The binder covers a short loop and the adjoining helix of its target, a ribosomal protein eL8/eL30/eS12/Gadd45 domain-containing protein from Bacillota. This surface is largely polar: the helix opens with a proline, then presents glutamates, an arginine and lysines.

Target sequence: MKSVLNLLGITRKAGKLTLGFTATSLAIKKGRILIVVMTKDSSPNTTEKIERLCKKYQVDIYYLFNQIELGRALGKSNLTVVGVASKEMASTIKKQILSARME

The binder is an antibody Fv, starting from: VH: QVQLVQSGAEVKKPGASVKVSCKASGYTFTDDTMHWVRQAPGQGLEWMGYILVEYQWAKYNEKFRGKATMTSDTSASTAYMELSSLRSDDTAVYYCARKSDWVRAFPYWGQGTTVTVSS VL: DIVMTQSPSTLSASVGDRVTITCKASQDISNNLAWYQQKPGKAPKLLISDASKLQSGVPSRFSGSGSGTEFTLTISSLQPDDFATYFCQQYKSFPLTFGQGTKLEIK

Predicted structure:
């Protein structure tokens, strides 16, 4: 999972990562988001809203990290939701998640 | 005006199943998340989970995973909850409940459905 | 899971009394707390959200306060209609959890 954080950092530097609920929600509605990473400690209200948007716009959600971990990796004090706006990075991140779960 | 009307009381034997319905009106059902909450006799309330009614996708309280199955029928504006392999400790009142855009708790509740499991 | 503990379990009081019901969370929940009233045979009715925000149509004699781990529901002048059981509920994290309830009996 450490490599997933690194890939998210690369995605941000490429200008292809949305940070936080508001930016990610808007980008999902515009069809720009391929996958969402949401922290396991995200609030119920935020979780429900993001889940509804992702199901509506057929965006896969991955529940990874806590908000301190994700925030630190991306230069924030805390962060609960990010969206990946690059097809290539989304594919690479998905492969890394699946590989780590298979061990 | 938002209304949630639930199906009538049920009496079941241990080992049976039951399906409770919650019919919604007064809002756009397809944009909704329907929660389920139970209350055993003389006891407090327990959150069971929710369903995204348009997508047939449910999140469960782990306590009820495998016991409860949440579904919906958007053409009938109805959410369902099925309880399987009923035991006497499944005896409770079962509520559907929903949030609003402005309230993070539950301003809207069905009237409740009493499920009694007895030998 | 966040455990919500209410006190007292039962409270007897007279019309006109000021009553206070408390709710303690096992963890810091900030202001993510609601209060409900439930009468026998009825669904819960939301009174207060976000610890202190009175819901529309709820009498002003009801008020809520607190933050973090300790919260109170206050009825400033008890009325006969206030006979009920009261529950707190947290929505800081999943699973959503409720207090065990406080039964308020009117003398």
């Amino acid at each position: 999972m450490k490599s997933v954080l690194n890939l998210l950092g690369i995605t941000r530097k490429a200008g292809k990562l949305t940070l936080g609920f508001t930016a990610t929600s808007l980008a999902i509605k515009k069809g720009r988001i391929l996958i969402v990473v949401m922290t396991k400690d995200s609030s119920p209200n935020t979780t429900e809203k993001i889940e509804r948007l992702c199901k509506k716009y057929q965006v896969d959600i991955y529940y990874l990290f806590n908000q301190i971990e994700l925030g630190r990796a991306l230069g924030k004090s805390n962060l609960t939701v990010v969206g990946v706006a690059s097809k290539e990075m989304a594919s690479t991140i998905k492969k890394q998640i699946l590989s780590a779960r298979m061990e | 005006q938002v209304q949630l009307v639930q199906s009538g009381a049920e009496v079941k034997k241990p080992g049976a199943s039951v399906k409770v319905s919650c019919k919604a009106s007064g809002y756009t059902f397809t944009d909704d998340t329907m929660h389920w909450v139970r209350q055993a006799p003389g006891q407090g309330l327990e959150w069971m989970g929710y369903i995204l009614v348009e997508y047939q996708w449910a999140k469960y309280n782990e306590k009820f995973r495998g016991k409860a199955t949440m579904t919906s029928d958007t053409s009938a504006s109805t959410a369902y909850m099925e309880l399987s392999s009923l035991r006497s400790d499944d005896t409770a009142v079962y509520y559907c409940a929903r949030k609003s855009d402005w309230v993070r708790a539950f301003p809207y509740w069905g009237q409740g459905t009493t499920v009694t499991v007895s030998s | 899971d966040i455990v919500m503990t209410q006190s007292p379990s039962t409270l007897s009081a007279s019309v006109g009394d000021r009553v206070t019901i408390t709710c303690k969370a096992s963890q810091d929940i900030s202001n993510n707390l609601a209060w409900y009233q439930q009468k026998p045979g009825k669904a819960p009715k939301l009174l207060i959200s976000d610890a202190s925000k009175l819901q529309s149509g709820v009498p002003s004699r009801f008020s809520g306060s607190g933050s973090g781990t300790e919260f109170t529901l206050t009825i400033s002048s008890l009325q006969p209609d206030d006979f009920a059981t009261y529950f707190c509920q947290q929505y800081k994290s999943f699973p959503l959890t409720f207090g065990q309830g406080t039964k308020l009996e009117i003398k």

Numbering runs sequentially along each chain and follows no antibody scheme. Every structure and binding outcome here is computed, and nothing is measured.

At the start, VH H35, Y50 and K99 meet target E48, while VH Y50, L52, W57 and K59 surround target E51. VH Y55 lies against target K55 and K56, and VL F94 and L96 cover target P44.

## Round 1: VH 50

VH Y50->I is predicted to be deleterious. In CDR-H2, the tyrosine rests against target E48 and hydrogen-bonds to E51. Isoleucine, with neither ring nor hydroxyl, meets target M102 in a different binding pose. Tyrosine's particular shape and polar tip may therefore help position the antibody.

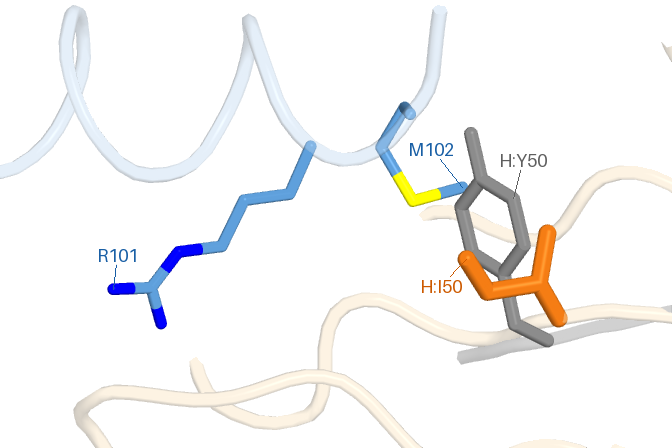
VH Y50->I near target R101 and M102, with the old binder overlaid on the new pose, the old side chain gray, the new one orange and target residues blue. Dashes in these pictures mark polar contacts in a single prediction; some don't hold up in repeat predictions, and the text doesn't count them.

## Round 2: VH 102

VH W102->D brings a predicted gain and becomes the baseline, the design on which further mutations are made. Neither side chain holds a lasting target contact from this CDR-H3 position, so the contacts leave the gain unexplained.

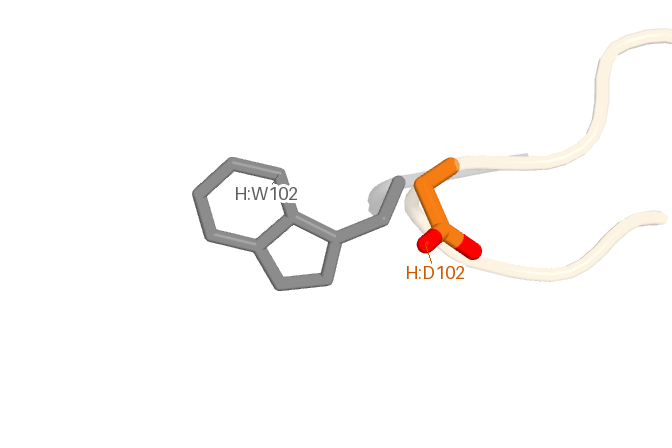
VH W102->D, with no target residue near enough to draw.

## Round 3: VH 57 and 104

VH W57->F/R104->K is predicted to be neutral, and the baseline stays. Phenylalanine lies against target E51 and K55 as tryptophan does, and lysine preserves arginine's contact with target N45. VH D32 adds a backbone hydrogen bond to target R52. Keeping an aromatic ring and a positive charge seems to leave the fit much the same.

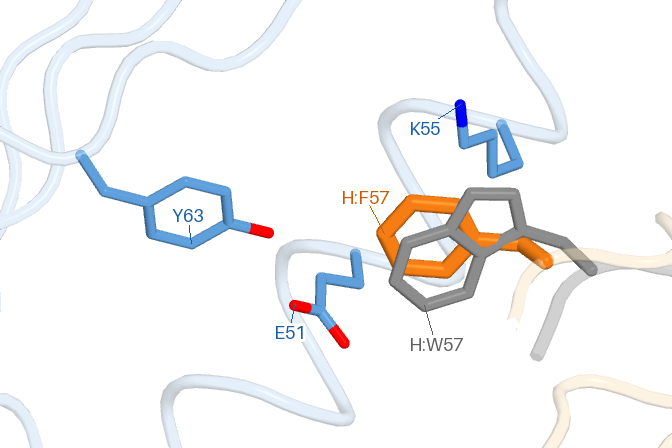
VH W57->F beside target E51, K55 and Y63.

## Round 4: VH 50 and 57

VH Y50->S/W57->R gives a large predicted loss. The original rings together cover target E48, E51 and K55, whereas the variant cannot be placed reliably on the target. Lost aromatic surface is a plausible cause, though the two mutations cannot be separated.

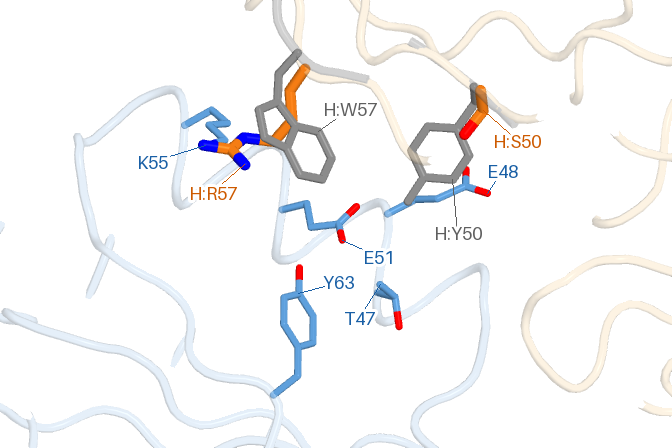
VH Y50->S/W57->R overlaid on the baseline pose, with target T47, E48, E51, K55 and Y63.

## Round 5: VH 50 and 52

VH Y50->P/L52->G is predicted to be strongly deleterious. Both original residues touch target E51. In the altered pose, proline finds no stable partner and glycine only grazes target Y57. Besides removing bulk, a constrained proline and a flexible glycine may distort CDR-H2.

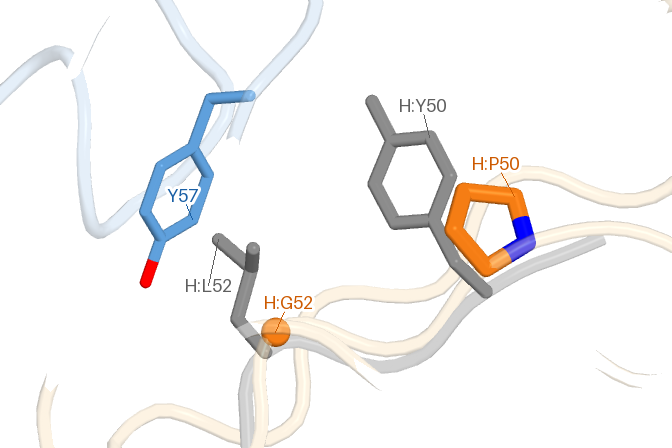
VH Y50->P/L52->G near target Y57, with the old binder overlaid on the new pose.

## Round 6: VL 93 and 94

VL S93->T/F94->L is predicted to be beneficial and joins the baseline. In CDR-L3, serine only brushes target P44, while threonine, with its extra methyl group, settles against target D41. Leucine keeps phenylalanine's contact with target P44 but not T47.

VH contacts also shift: T33 now touches and hydrogen-bonds to target E48, and VH E54 forms a salt bridge with target R52. Target E48 loses its packing with VH Y50 and its salt bridge with VH K99. The gain may reflect this wider adjustment, and neither mutation can claim it alone.

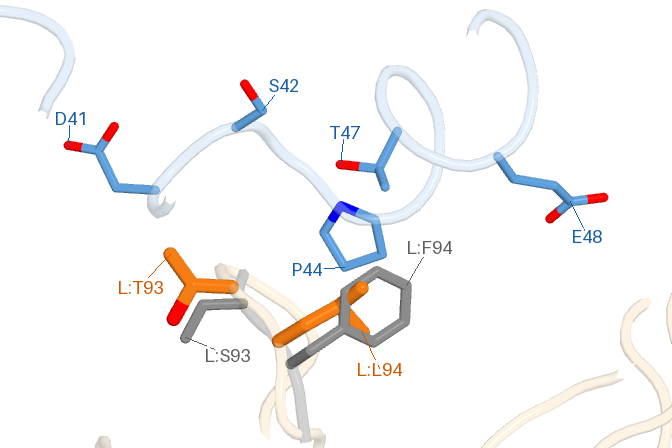
VL S93->T/F94->L beside target D41, P44 and T47.

## Round 7: VH 32 and 55

VH D32->L/Y55->F produces a predicted loss. Leucine gives up aspartate's faint contact with target R52, while phenylalanine still lies along target K55 and K56. VH H35, Y50 and K99 regain contacts with target E48, to no net benefit. Removing a carboxylate and a hydroxyl near basic residues may be costly.

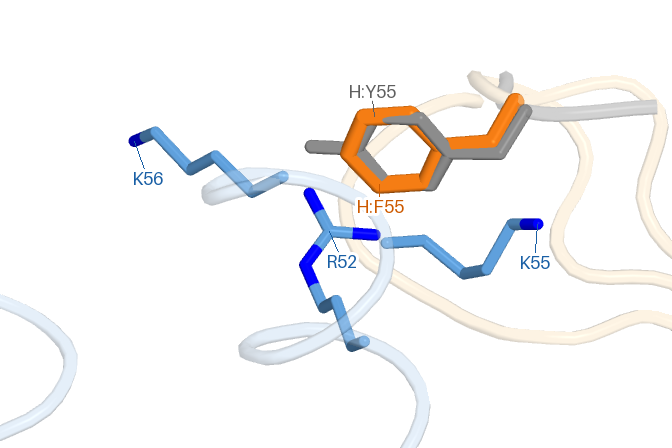
VH Y55->F beside target R52, K55 and K56.

## Round 8: VH 33 and 59

With VH T33->Y/K59->H, the predicted loss is large. Threonine hydrogen-bonds to target E48 and R52; tyrosine stays against E48 but bonds only to its backbone. Histidine replaces lysine's salt bridge to target E51 with a hydrogen bond and touches target Y63. VH L52 also shifts from target E51 to K55. Added bulk at VH 33, lost charge at VH 59, or both could be responsible.

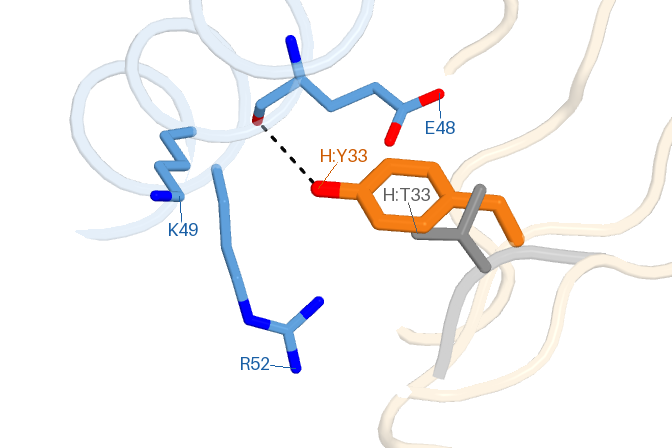
VH T33->Y beside target E48, K49 and R52.

## Round 9: VH 55 and VL 93

VH Y55->F/VL T93->S is predicted to be deleterious. Phenylalanine again keeps its contacts with target K55 and K56, but serine leaves target D41 and merely skims P44. The salt bridge from VH E54 to target R52 disappears, while contacts with target E48 return as in round 7. Two losses involving VH Y55->F suggest that the hydroxyl matters, although neither isolates it.

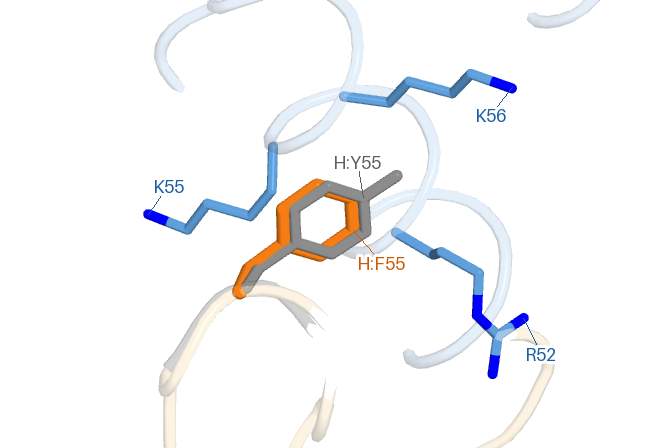
VH Y55->F with target R52, K55 and K56.

## Round 10: VH 32 and 104

VH D32->Y/R104->H yields a predicted gain and is carried into the baseline. Tyrosine, like aspartate, hardly reaches target R52. At VH 104, arginine only grazes target N45, whereas histidine nestles against P44 and N45 and hydrogen-bonds to N45 and E48.

VH D102 adds a backbone hydrogen bond to target N45, while VH T33 and K99 lose their hydrogen bonds to the target. Histidine's compact ring can both donate and accept hydrogen bonds, which plausibly suits this polar spot, but the gain belongs to the pair.

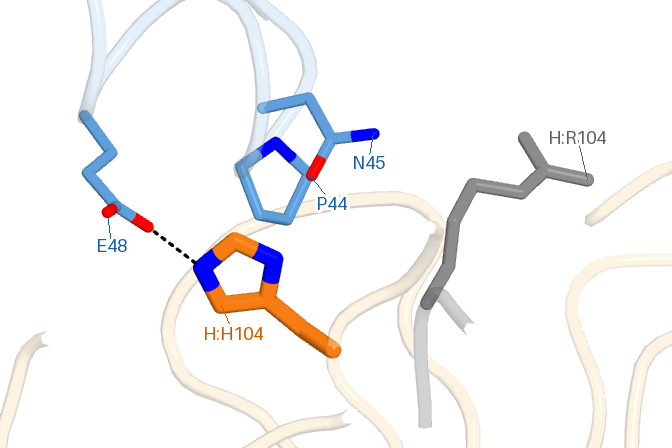
VH R104->H beside target P44, N45 and E48.

## Round 11: VH 59 and 99

VH K59->N/K99->N is predicted to be strongly deleterious. VH K59 leans on target T47 and forms a salt bridge with E51; the shorter, uncharged asparagine offers only a hydrogen bond to E51. VH 99 makes marginal contact either way. Together with round 8, this suggests that target E51 favors a positive partner.

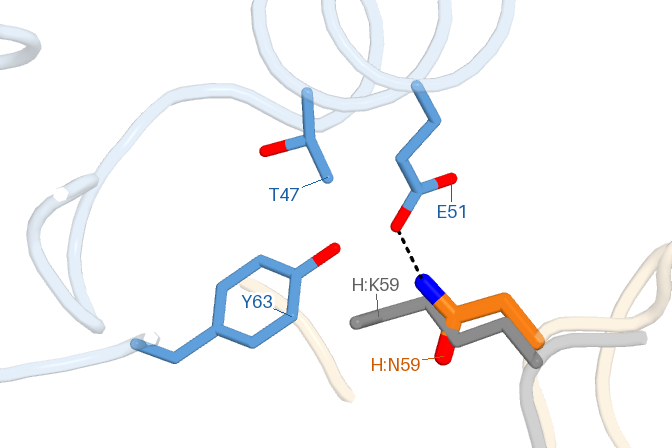
VH K59->N beside target T47, E51 and Y63.

## Round 12: VH 50 and VL 92

VH Y50->W/VL K92->I leads to a large predicted loss. Tryptophan retains a hydrogen bond to target E51 and adds contacts with P44, T47 and E48. VL 92 remains at the fringe near target S43 and P44, but VL T93 loses target D41. The larger ring may displace CDR-L3, though the contacts alone do not explain so large a loss.

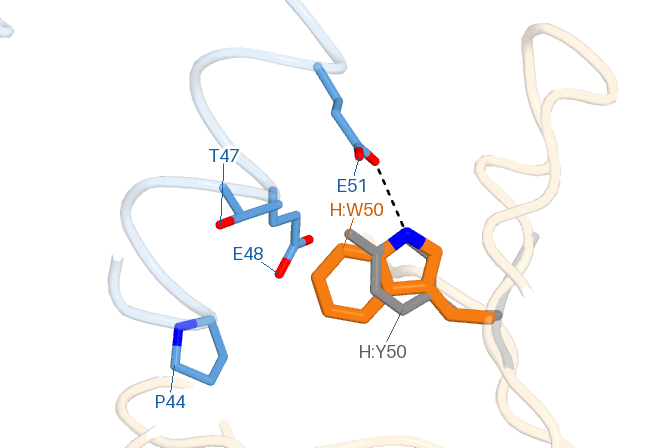
VH Y50->W beside target P44, T47, E48 and E51.

## Round 13: VH 50 and 52

VH Y50->F/L52->I is predicted to be strongly deleterious. In the baseline, tyrosine hydrogen-bonds to target E51 and leucine fits against E51 and R52; the variant has no dependable modelled pose. Phenylalanine lacks the hydroxyl and isoleucine branches nearer the backbone, so even conservative changes may upset this fit.

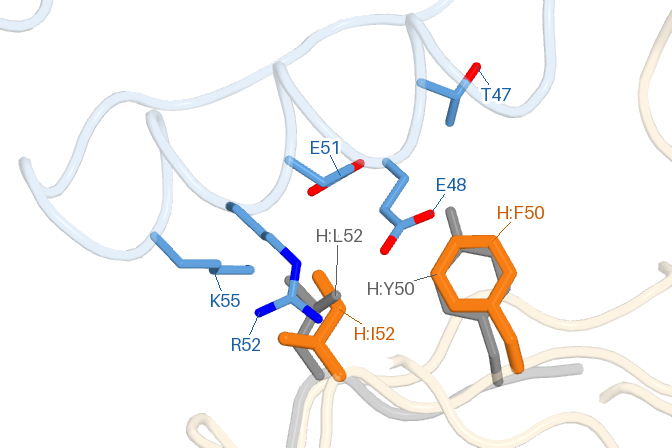
VH Y50->F/L52->I with target E48, E51 and R52.

## Round 14: VH 104 and VL 94

VH H104->K/VL L94->H results in a predicted loss. Lysine barely reaches target N45, and the hydrogen bonds from VH 104 and D102 vanish, although VH T33 and H35 regain theirs. At VL 94, histidine covers target P44 and T47, as leucine does in the current baseline. The contacts point toward VH 104 without isolating it.

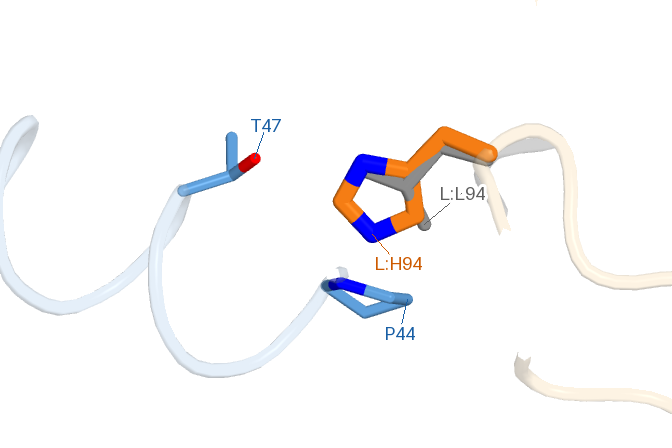
VL L94->H beside target P44 and T47.

## Round 15: VH 55 and VL 92

For VH Y55->R/VL K92->E, the prediction is a large loss. Tyrosine lies along target K55 and K56, and the VL lysine lightly touches target S42, S43 and P44. The variant's placement is too uncertain to assign contacts. Repulsion between arginine and the target's lysines is one possible cause.

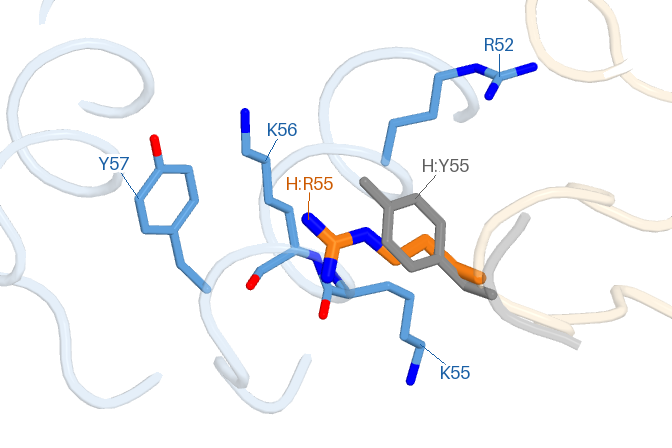
VH Y55->R overlaid on the baseline pose, with target R52, K55, K56 and Y57.

## The final design and its interface

The best design comes from round 10 and carries VH D32->Y/W102->D/R104->H and VL S93->T/F94->L. It shows a large predicted gain over the start, with a confidently modelled interface.

Final sequences: VH: QVQLVQSGAEVKKPGASVKVSCKASGYTFTDYTMHWVRQAPGQGLEWMGYILVEYQWAKYNEKFRGKATMTSDTSASTAYMELSSLRSDDTAVYYCARKSDDVHAFPYWGQGTTVTVSS VL: DIVMTQSPSTLSASVGDRVTITCKASQDISNNLAWYQQKPGKAPKLLISDASKLQSGVPSRFSGSGSGTEFTLTISSLQPDDFATYFCQQYKTLPLTFGQGTKLEIK

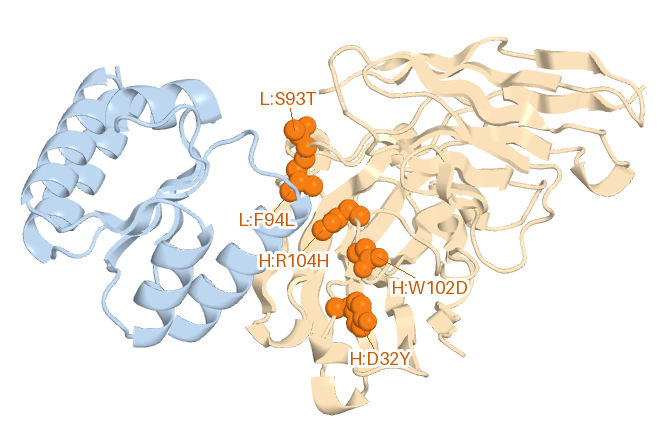
The whole final complex, with the target pale blue, the binder pale orange and side chains that differ from the start as orange spheres.

The predictions favor a closely fitted CDR-H2 around target E51: VH Y50 for a hydrogen bond, K59 for a salt bridge, and L52 and an aromatic residue at 57 for packing. They favor tyrosine at VH 55 against target K55 and K56, and a small threonine at VH 33 beside target E48. Near target D41, P44 and N45, the preferred combination is VH H104 with VL T93 and L94, and aspartate does better than tryptophan at VH 102.

Most of these preferences rest on paired mutations. Within that limit, the predictions argue against replacing VH Y50, even with another aromatic residue, removing the charge at VH 59, enlarging VH 33, or placing a positive side chain against the target's lysines.